# Shaping a nanobody against a Thalassotalea STAS/SEC14 protein

Target, a STAS/SEC14 domain-containing protein from an unclassified Thalassotalea: MSTDDFHICSTSDVLLLTFDEDWALDGYKNRFGESLLEHAKEFNDKKWAVIDDISNWPIKIPEEMEMCNELATRCVEKGFRHCAVCGQEYAISKWMMNKVIPNKVEIAYFDSLSEAKNWLSSLGYNTNFQ

Starting nanobody: QVQLAETGGGLVQPGGARTLSCAASESITSFNALGWYRQAPGKPRELVAEIKRSGKLFYGDSLKGRFTISRDNAANTVNLQMNNLAPEDTALYYCNAVRLRDGDLYFYWGQGTQVTVSS

Predicted structure:
């Protein structure tokens, strides 16, 4: 049982990100960012992907987007290349994630976790989480 | 033009309570989210609380349990109940509304109401 308000599950080349309802932005930039980059080290700078379940995100204001973009940019330097997003209305998700995710990363939006997994699997990623 | 007006700020003793209210010029049901942000001198604005159209709630770090956001559709207000206030809660508190229109999010802000917690 995790004591954090966010959860990162991994395969050999995919991270699944989920957030508790009481998750907060300050916890995001301090603990989450460090945890994300630590998990990414295990990919040894090879190509990897994210499934980002943002169902429990507040709608972020532009100032908060800058901090999220900085983390995503560091992830690109470590091999981050594909992002599957689910959990919120498409238009809201697209608006937020277009401001967060760097252009080098191919991003796609899905109604469900299952569809997000199918997309990444079709690209050759391992979506078999334990 | 959307207008938001905050009331309820002022000076409060440590450990005290305060309710902030935000009146909107349009129906609050027309927004995708309503919330409160705060800004202390020299710091960026930070989320205090947000309520989505669905009723789903979000709170800033360490504020859940002390602060409660609610909306009153009949009064057309969004309210923030703050309890057990401490000097670190001193800030300018802003009402915020967000609306999705034609694929874009529009952010609306009030002028802010000052809450000052003195020793």
């Amino acid at each position: 049982m995790s004591t954090d308000d966010f959860h990162i599950c991994s395969t050999s080349d995919v991270l699944l990100l989920t957030f508790d309802e009481d998750w907060a932005l300050d916890g995001y930039k301090n603990r989450f960012g460090e945890s994300l980059l630590e998990h990414a080290k295990e990919f040894n700078d090879k190509k990897w992907a994210v499934i980002d379940d943002i169902s429990n995100w507040p709608i972020k204001i532009p100032e908060e987007m800058e901090m999220c973009n900085e983390l995503a940019t560091r992830c690109v330097e470590k091999g981050f290349r594909h992002c599957a997003v689910c959990g919120q209305e498409y238009a809201i998700s697209k608006w937020m994630m277009n401001k967060v995710i760097p252009n080098k990363v191919e991003i796609a939006y899905f109604d469900s976790l299952s569809e997000a997994k199918n997309w990444l699997s079709s690209l050759g990623y391992n979506t078999n989480f334990q | 033009q959307v207008q938001l007006a905050e009331t309820g700020g002022g000076l409060v003793q440590p450990g005290g309570a305060r309710t902030l209210s935000c009146a909107a010029s349009e129906s609050i049901t027309s927004f995708n989210a309503l919330g409160w942000y705060r800004q202390a001198p020299g710091k960026p604005r930070e989320l205090v609380a947000e309520i989505k159209r669905s009723g789903k709630l979000f709170y800033g770090d360490s504020l859940k349990g002390r602060f409660t956001i609610s909306r009153d559709n009949a009064a057309n207000t969004v309210n923030l109940q703050m309890n057990n206030l401490a000097p670190e809660d001193t800030a300018l508190y802003y009402c915020n509304a967000v609306r999705l229109r034609d694929g874009d999010l529009y952010f609306y802000w009030g002028q802010g109401t000052q809450v000052t917690v003195s020793s």

The site centers on the target's S55–I61 loop and the nearby helical residues A91, I92 and W95. The binder's CDR2 hydrogen-bonds to the loop's backbone, its CDR3 spans loop and helix, and its framework meets target I61 and E63. Numbering is sequential along each chain and follows no antibody scheme.

All structures and outcomes here are computed predictions, not measurements. Each mutant is built from and compared with the running best, initially the starting nanobody.

## Side chains covering the loop and helix

Would the G103→E + F107→G mutant be a stronger or a weaker candidate for binding?

Result: Far weaker, by prediction. Binder F107 lies against target I59, K60, I61, P62 and W95, whereas binder G103 only grazes W95. The mutant cannot be placed reliably. Losing the ring probably hollows out the interface, though neither mutation is tested alone.

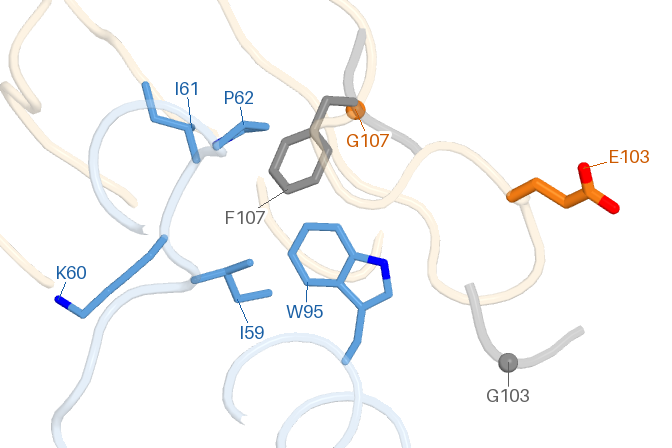
F107→G + G103→E laid onto the earlier pose, with old side chains gray, new ones orange, and target I59–P62 and W95 blue. Only one of the repeated predictions is pictured each time, with dashes for its possible hydrogen bonds; a bond that most other predictions lack is treated as absent in the text.

Is the nanobody predicted to bind better with F58→Y + L105→S?

Result: No, worse. Binder F58 rests on target N56, W57 and P58, and binder L105 on target W95. Both mutations add polarity, and serine also gives up nonpolar surface. That may be the cost, but the mutant's placement is too uncertain to tell.

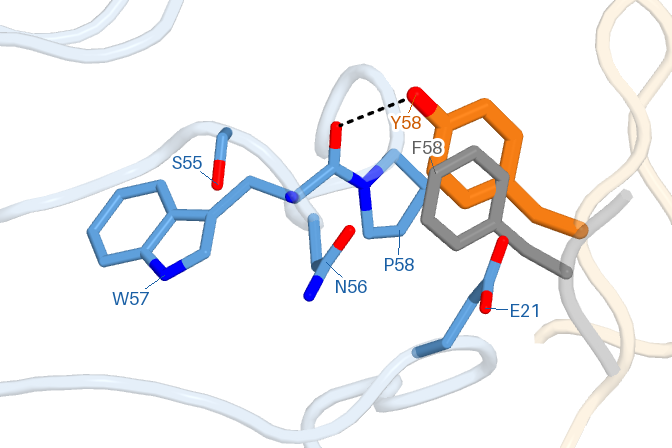
F58→Y beside target S55–P58.

Could N32→Y + E50→G give the binder a tighter hold?

Result: No, the modelled hold stays similar, and the pair is not kept. Binder N32 only brushes target I92, while Y32 covers both I59 and I92. Meanwhile, glycine gives up binder E50's contact with target P58 and its hydrogen bond to the I59 backbone. A gain and a loss may be cancelling.

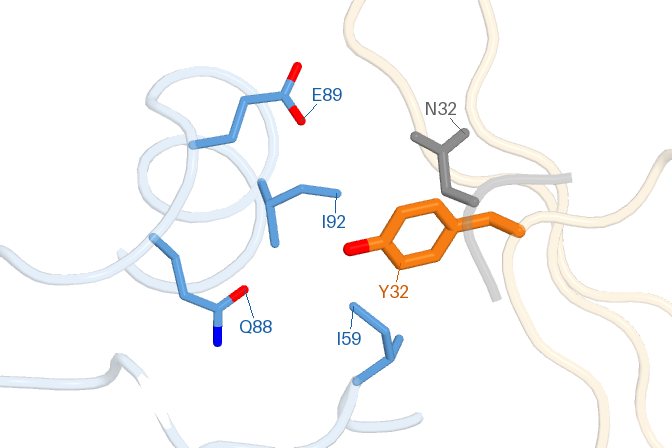
N32→Y near target I59 and I92.

Imagine a mutant differing from the running best only by L100→F + G103→D. How would its affinity compare?

Result: Predicted affinity is higher, and this becomes the running best. Binder L100 touches target A91, whereas F100 reaches A91, I92 and W95. Binder D103, like the glycine before it, merely skims W95. Broader nonpolar coverage by the ring is the likelier explanation, although the mutations are not separated.

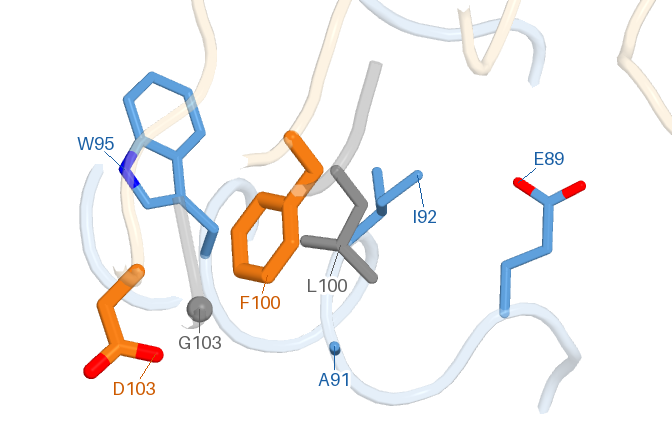
L100→F + G103→D beside target A91, I92 and W95.

Does V98→Q + F100→Y weaken or strengthen the binder's grip?

Result: It weakens the predicted grip. Binder position 98 still meets target I59, and position 100 still meets A91, I92 and W95, though binder L47 loses target P58. The mutated residues keep their partners, so the penalty may come from bringing an amide and a hydroxyl against largely nonpolar surfaces.

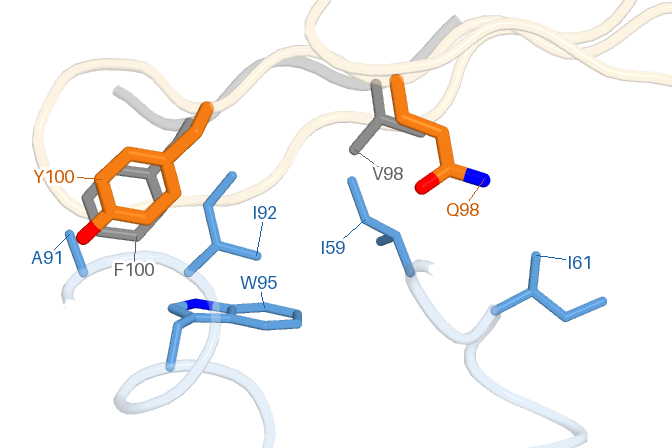
V98→Q + F100→Y near target I59, A91, I92 and W95.

## Around the loop backbone and target W95

Should E50→Y + K56→L + D104→F go into an affinity-maturation round?

Result: No, it is predicted to undermine binding severely. In the running best, binder E50 hydrogen-bonds to the target's I59 backbone, binder K56 to target N56 and the S55 backbone, and binder D104 to target W95. No dependable pose emerges for the mutant, plausibly because all these polar groups are replaced at once.

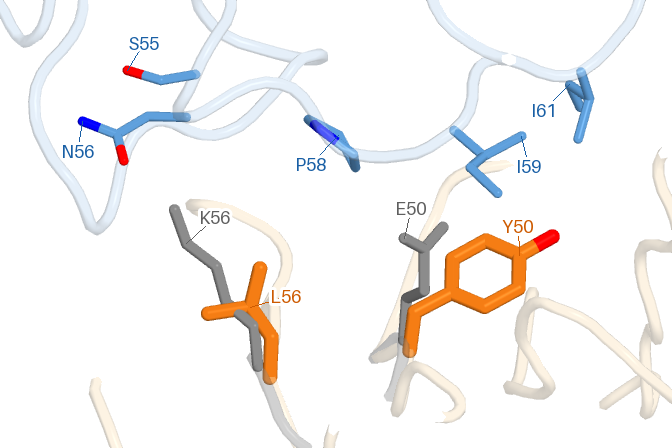
E50→Y + K56→L laid onto the earlier pose, with target S55, N56, P58 and I59.

Would A33→L + D104→Y make a stronger or a weaker candidate?

Result: Weaker, the prediction suggests. Binder L33 presses against target I59, which alanine hardly reaches, and binder Y104 lies against target W95 without aspartate's hydrogen bond. Binder E50 also loses its bond to the I59 backbone, and binder L47 its contact with target P58. The added bulk seems a poor trade for those interactions.

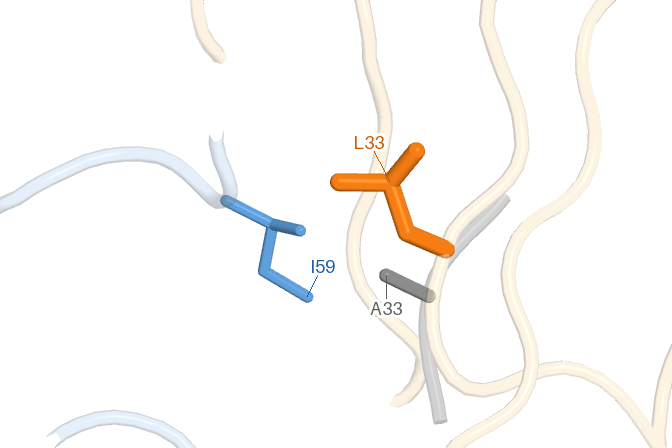
A33→L beside target I59.

Does the nanobody bind better with E50→L + D104→S + L105→F?

Result: No, predicted binding is far worse. The mutations replace the binder carboxylates that hydrogen-bond to target I59 and W95, and enlarge a leucine seated against target I92 and W95. Lost bonds or crowding could be responsible, but there is no trustworthy pose to distinguish them.

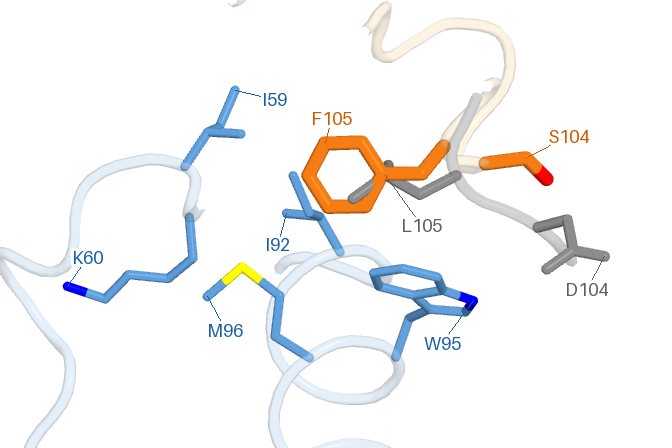
D104→S + L105→F near target I59, I92 and W95.

Could A33→F + L105→Y tighten the hold on the target?

Result: No, the expected hold is much looser. Binder A33 sits just within reach of target I59, and binder L105 already fits against target I92 and W95. Aromatic rings may overfill these spaces, although the mutant's contacts cannot be established.

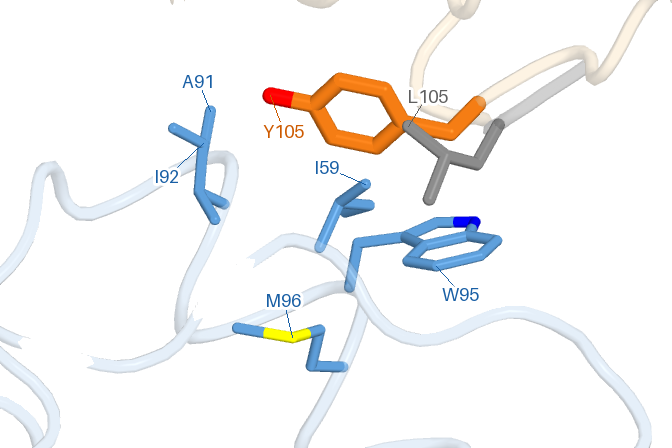
L105→Y near target I59, I92 and W95.

## CDR2 and the interface rim

Suppose the only mutation is K52→R. How would affinity compare with the running best?

Result: Computed affinity is higher, and R52 is carried forward. Both side chains hydrogen-bond to the target's W57 backbone, but lysine leans on target P58 and arginine on I59. Arginine's longer reach and flat guanidinium group may let it keep the bond while covering I59.

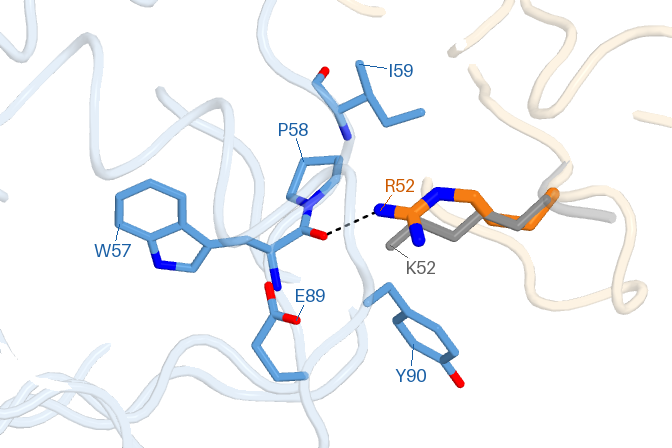
K52→R beside target W57, P58 and I59.

Does T29→S + Y59→K weaken or strengthen the grip?

Result: It strengthens the modelled grip, and both mutations are kept. Binder position 29 makes no lasting contact either way. Binder Y59 skirts target D22 and A24, while K59 skirts E21, D22 and W23. Elsewhere, binder F107 gains contact with target W95, and binder D61 no longer sits near the like-charged target D26. Lysine may suit this acidic rim, but such faint contacts do not settle the cause.

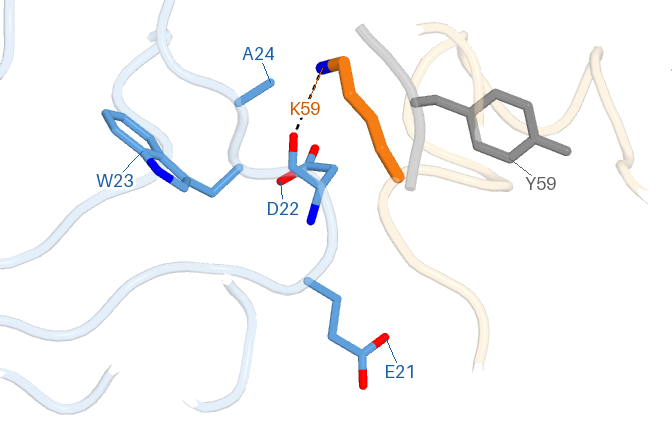
Y59→K near target E21–A24.

## CDR2 and CDR3 across the loop and helix

Should V98→I + D102→G + D104→E go into affinity maturation?

Result: Yes, it is predicted to boost binding and becomes the running best. Binder E104 keeps the hydrogen bond to target W95 and adds a salt bridge with K99, plausibly through its extra methylene. Binder I98 meets target I59 as valine does, and binder position 102 remains without a stable contact. The bridge is an appealing explanation, but its contribution is not isolated.

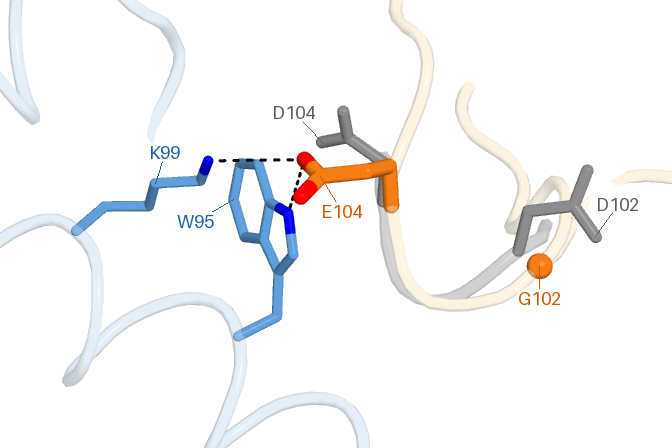
D102→G + D104→E with target W95 and K99.

Would the R52→K mutant be a stronger or a weaker candidate?

Result: Weaker, as modelled. Lysine retains the bond to the target's W57 backbone but lacks arginine's contact with I59 and the hydrogen bond it now makes to Q88. This reversal supports the preference for arginine in a second sequence background.

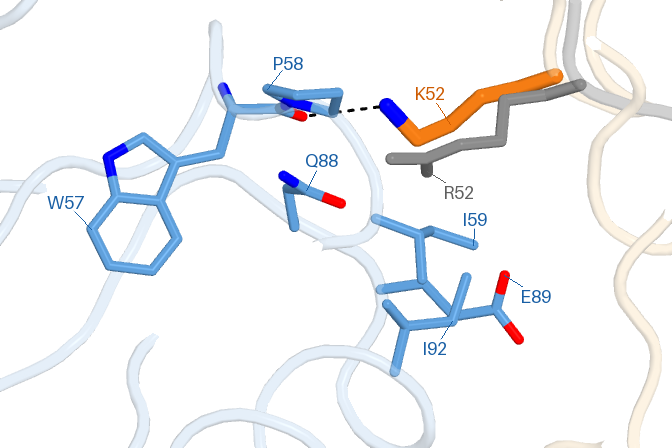
R52→K near target W57, I59 and Q88.

Is binding expected to improve with F58→G + L105→F?

Result: No, it is predicted to be far worse. Glycine abandons binder F58's contacts with target N56–P58 and scarcely reaches E21. Binder F105 adds target I92 to leucine's I59 and W95, but binder F100 loses I92, binder F107 loses I59, and the salt bridge to target K99 breaks. Despite new framework contacts, the mutant may suffer from both a gap and displaced neighbors.

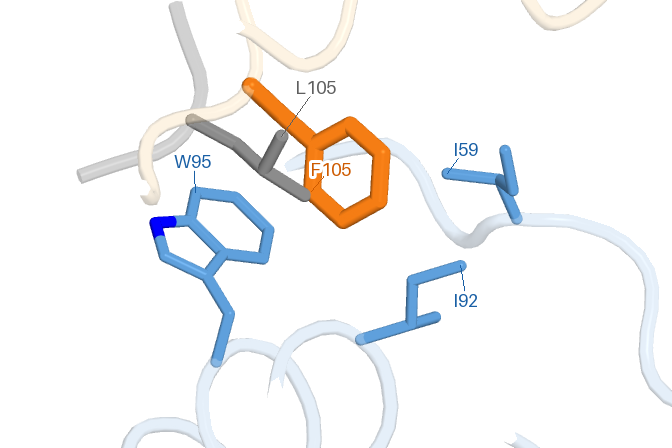
L105→F among target I59, I92 and W95.

Could R52→L + E104→Y give a tighter hold?

Result: No, the predicted hold is far looser. Binder L52 still touches target I59 but forfeits the hydrogen bonds to W57 and Q88. Binder Y104 rests on target W95, with neither the hydrogen bond nor the K99 bridge. The pose shifts, and binder F107 loses target I59 and K60, suggesting that these polar links help position the nonpolar core.

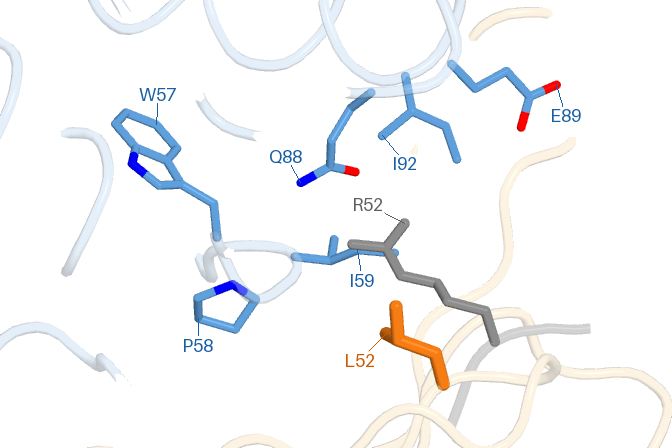
R52→L near target W57, I59 and Q88.

## The whole interface

The overall best carries T29→S + K52→R + Y59→K + V98→I + L100→F + D102→G + G103→D + D104→E. It is predicted to bind far better than the starting nanobody, with a confidently modelled interface.

Its sequence: QVQLAETGGGLVQPGGARTLSCAASESISSFNALGWYRQAPGKPRELVAEIRRSGKLFKGDSLKGRFTISRDNAANTVNLQMNNLAPEDTALYYCNAIRFRGDELYFYWGQGTQVTVSS

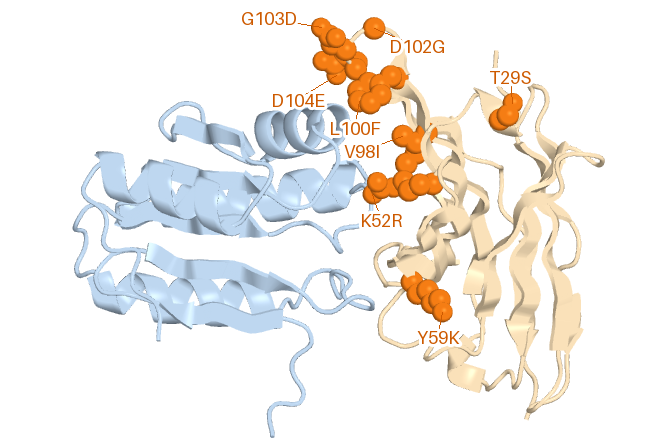
The final complex, with the target pale blue, the binder pale orange, and side chains that differ from the start as orange spheres.

The predictions favor a fitted nonpolar core: binder F58 over target N56–P58, F107 over target I59–P62 and W95, F100 on the target helix, and aliphatic I98 and L105 beside target I59. In the unmutated framework, Y37 and W109 cover target I61, and R45 pairs with target E63.

Around that core, they favor long, charged side chains that make specific bonds. Binder R52, bonding to target W57 and Q88, has the clearest support. Binder E104, linking target W95 and K99, and binder K59, near the acidic rim, succeed only as parts of combinations. Binder E50 bonds to the loop backbone, though glycine is tolerated there alongside N32→Y.

The predictions disfavor combinations that strip the binder's rings at 58 or 107, enlarge 33 or 105, make the core more polar, or put bulky uncharged residues at 50, 52 or 104.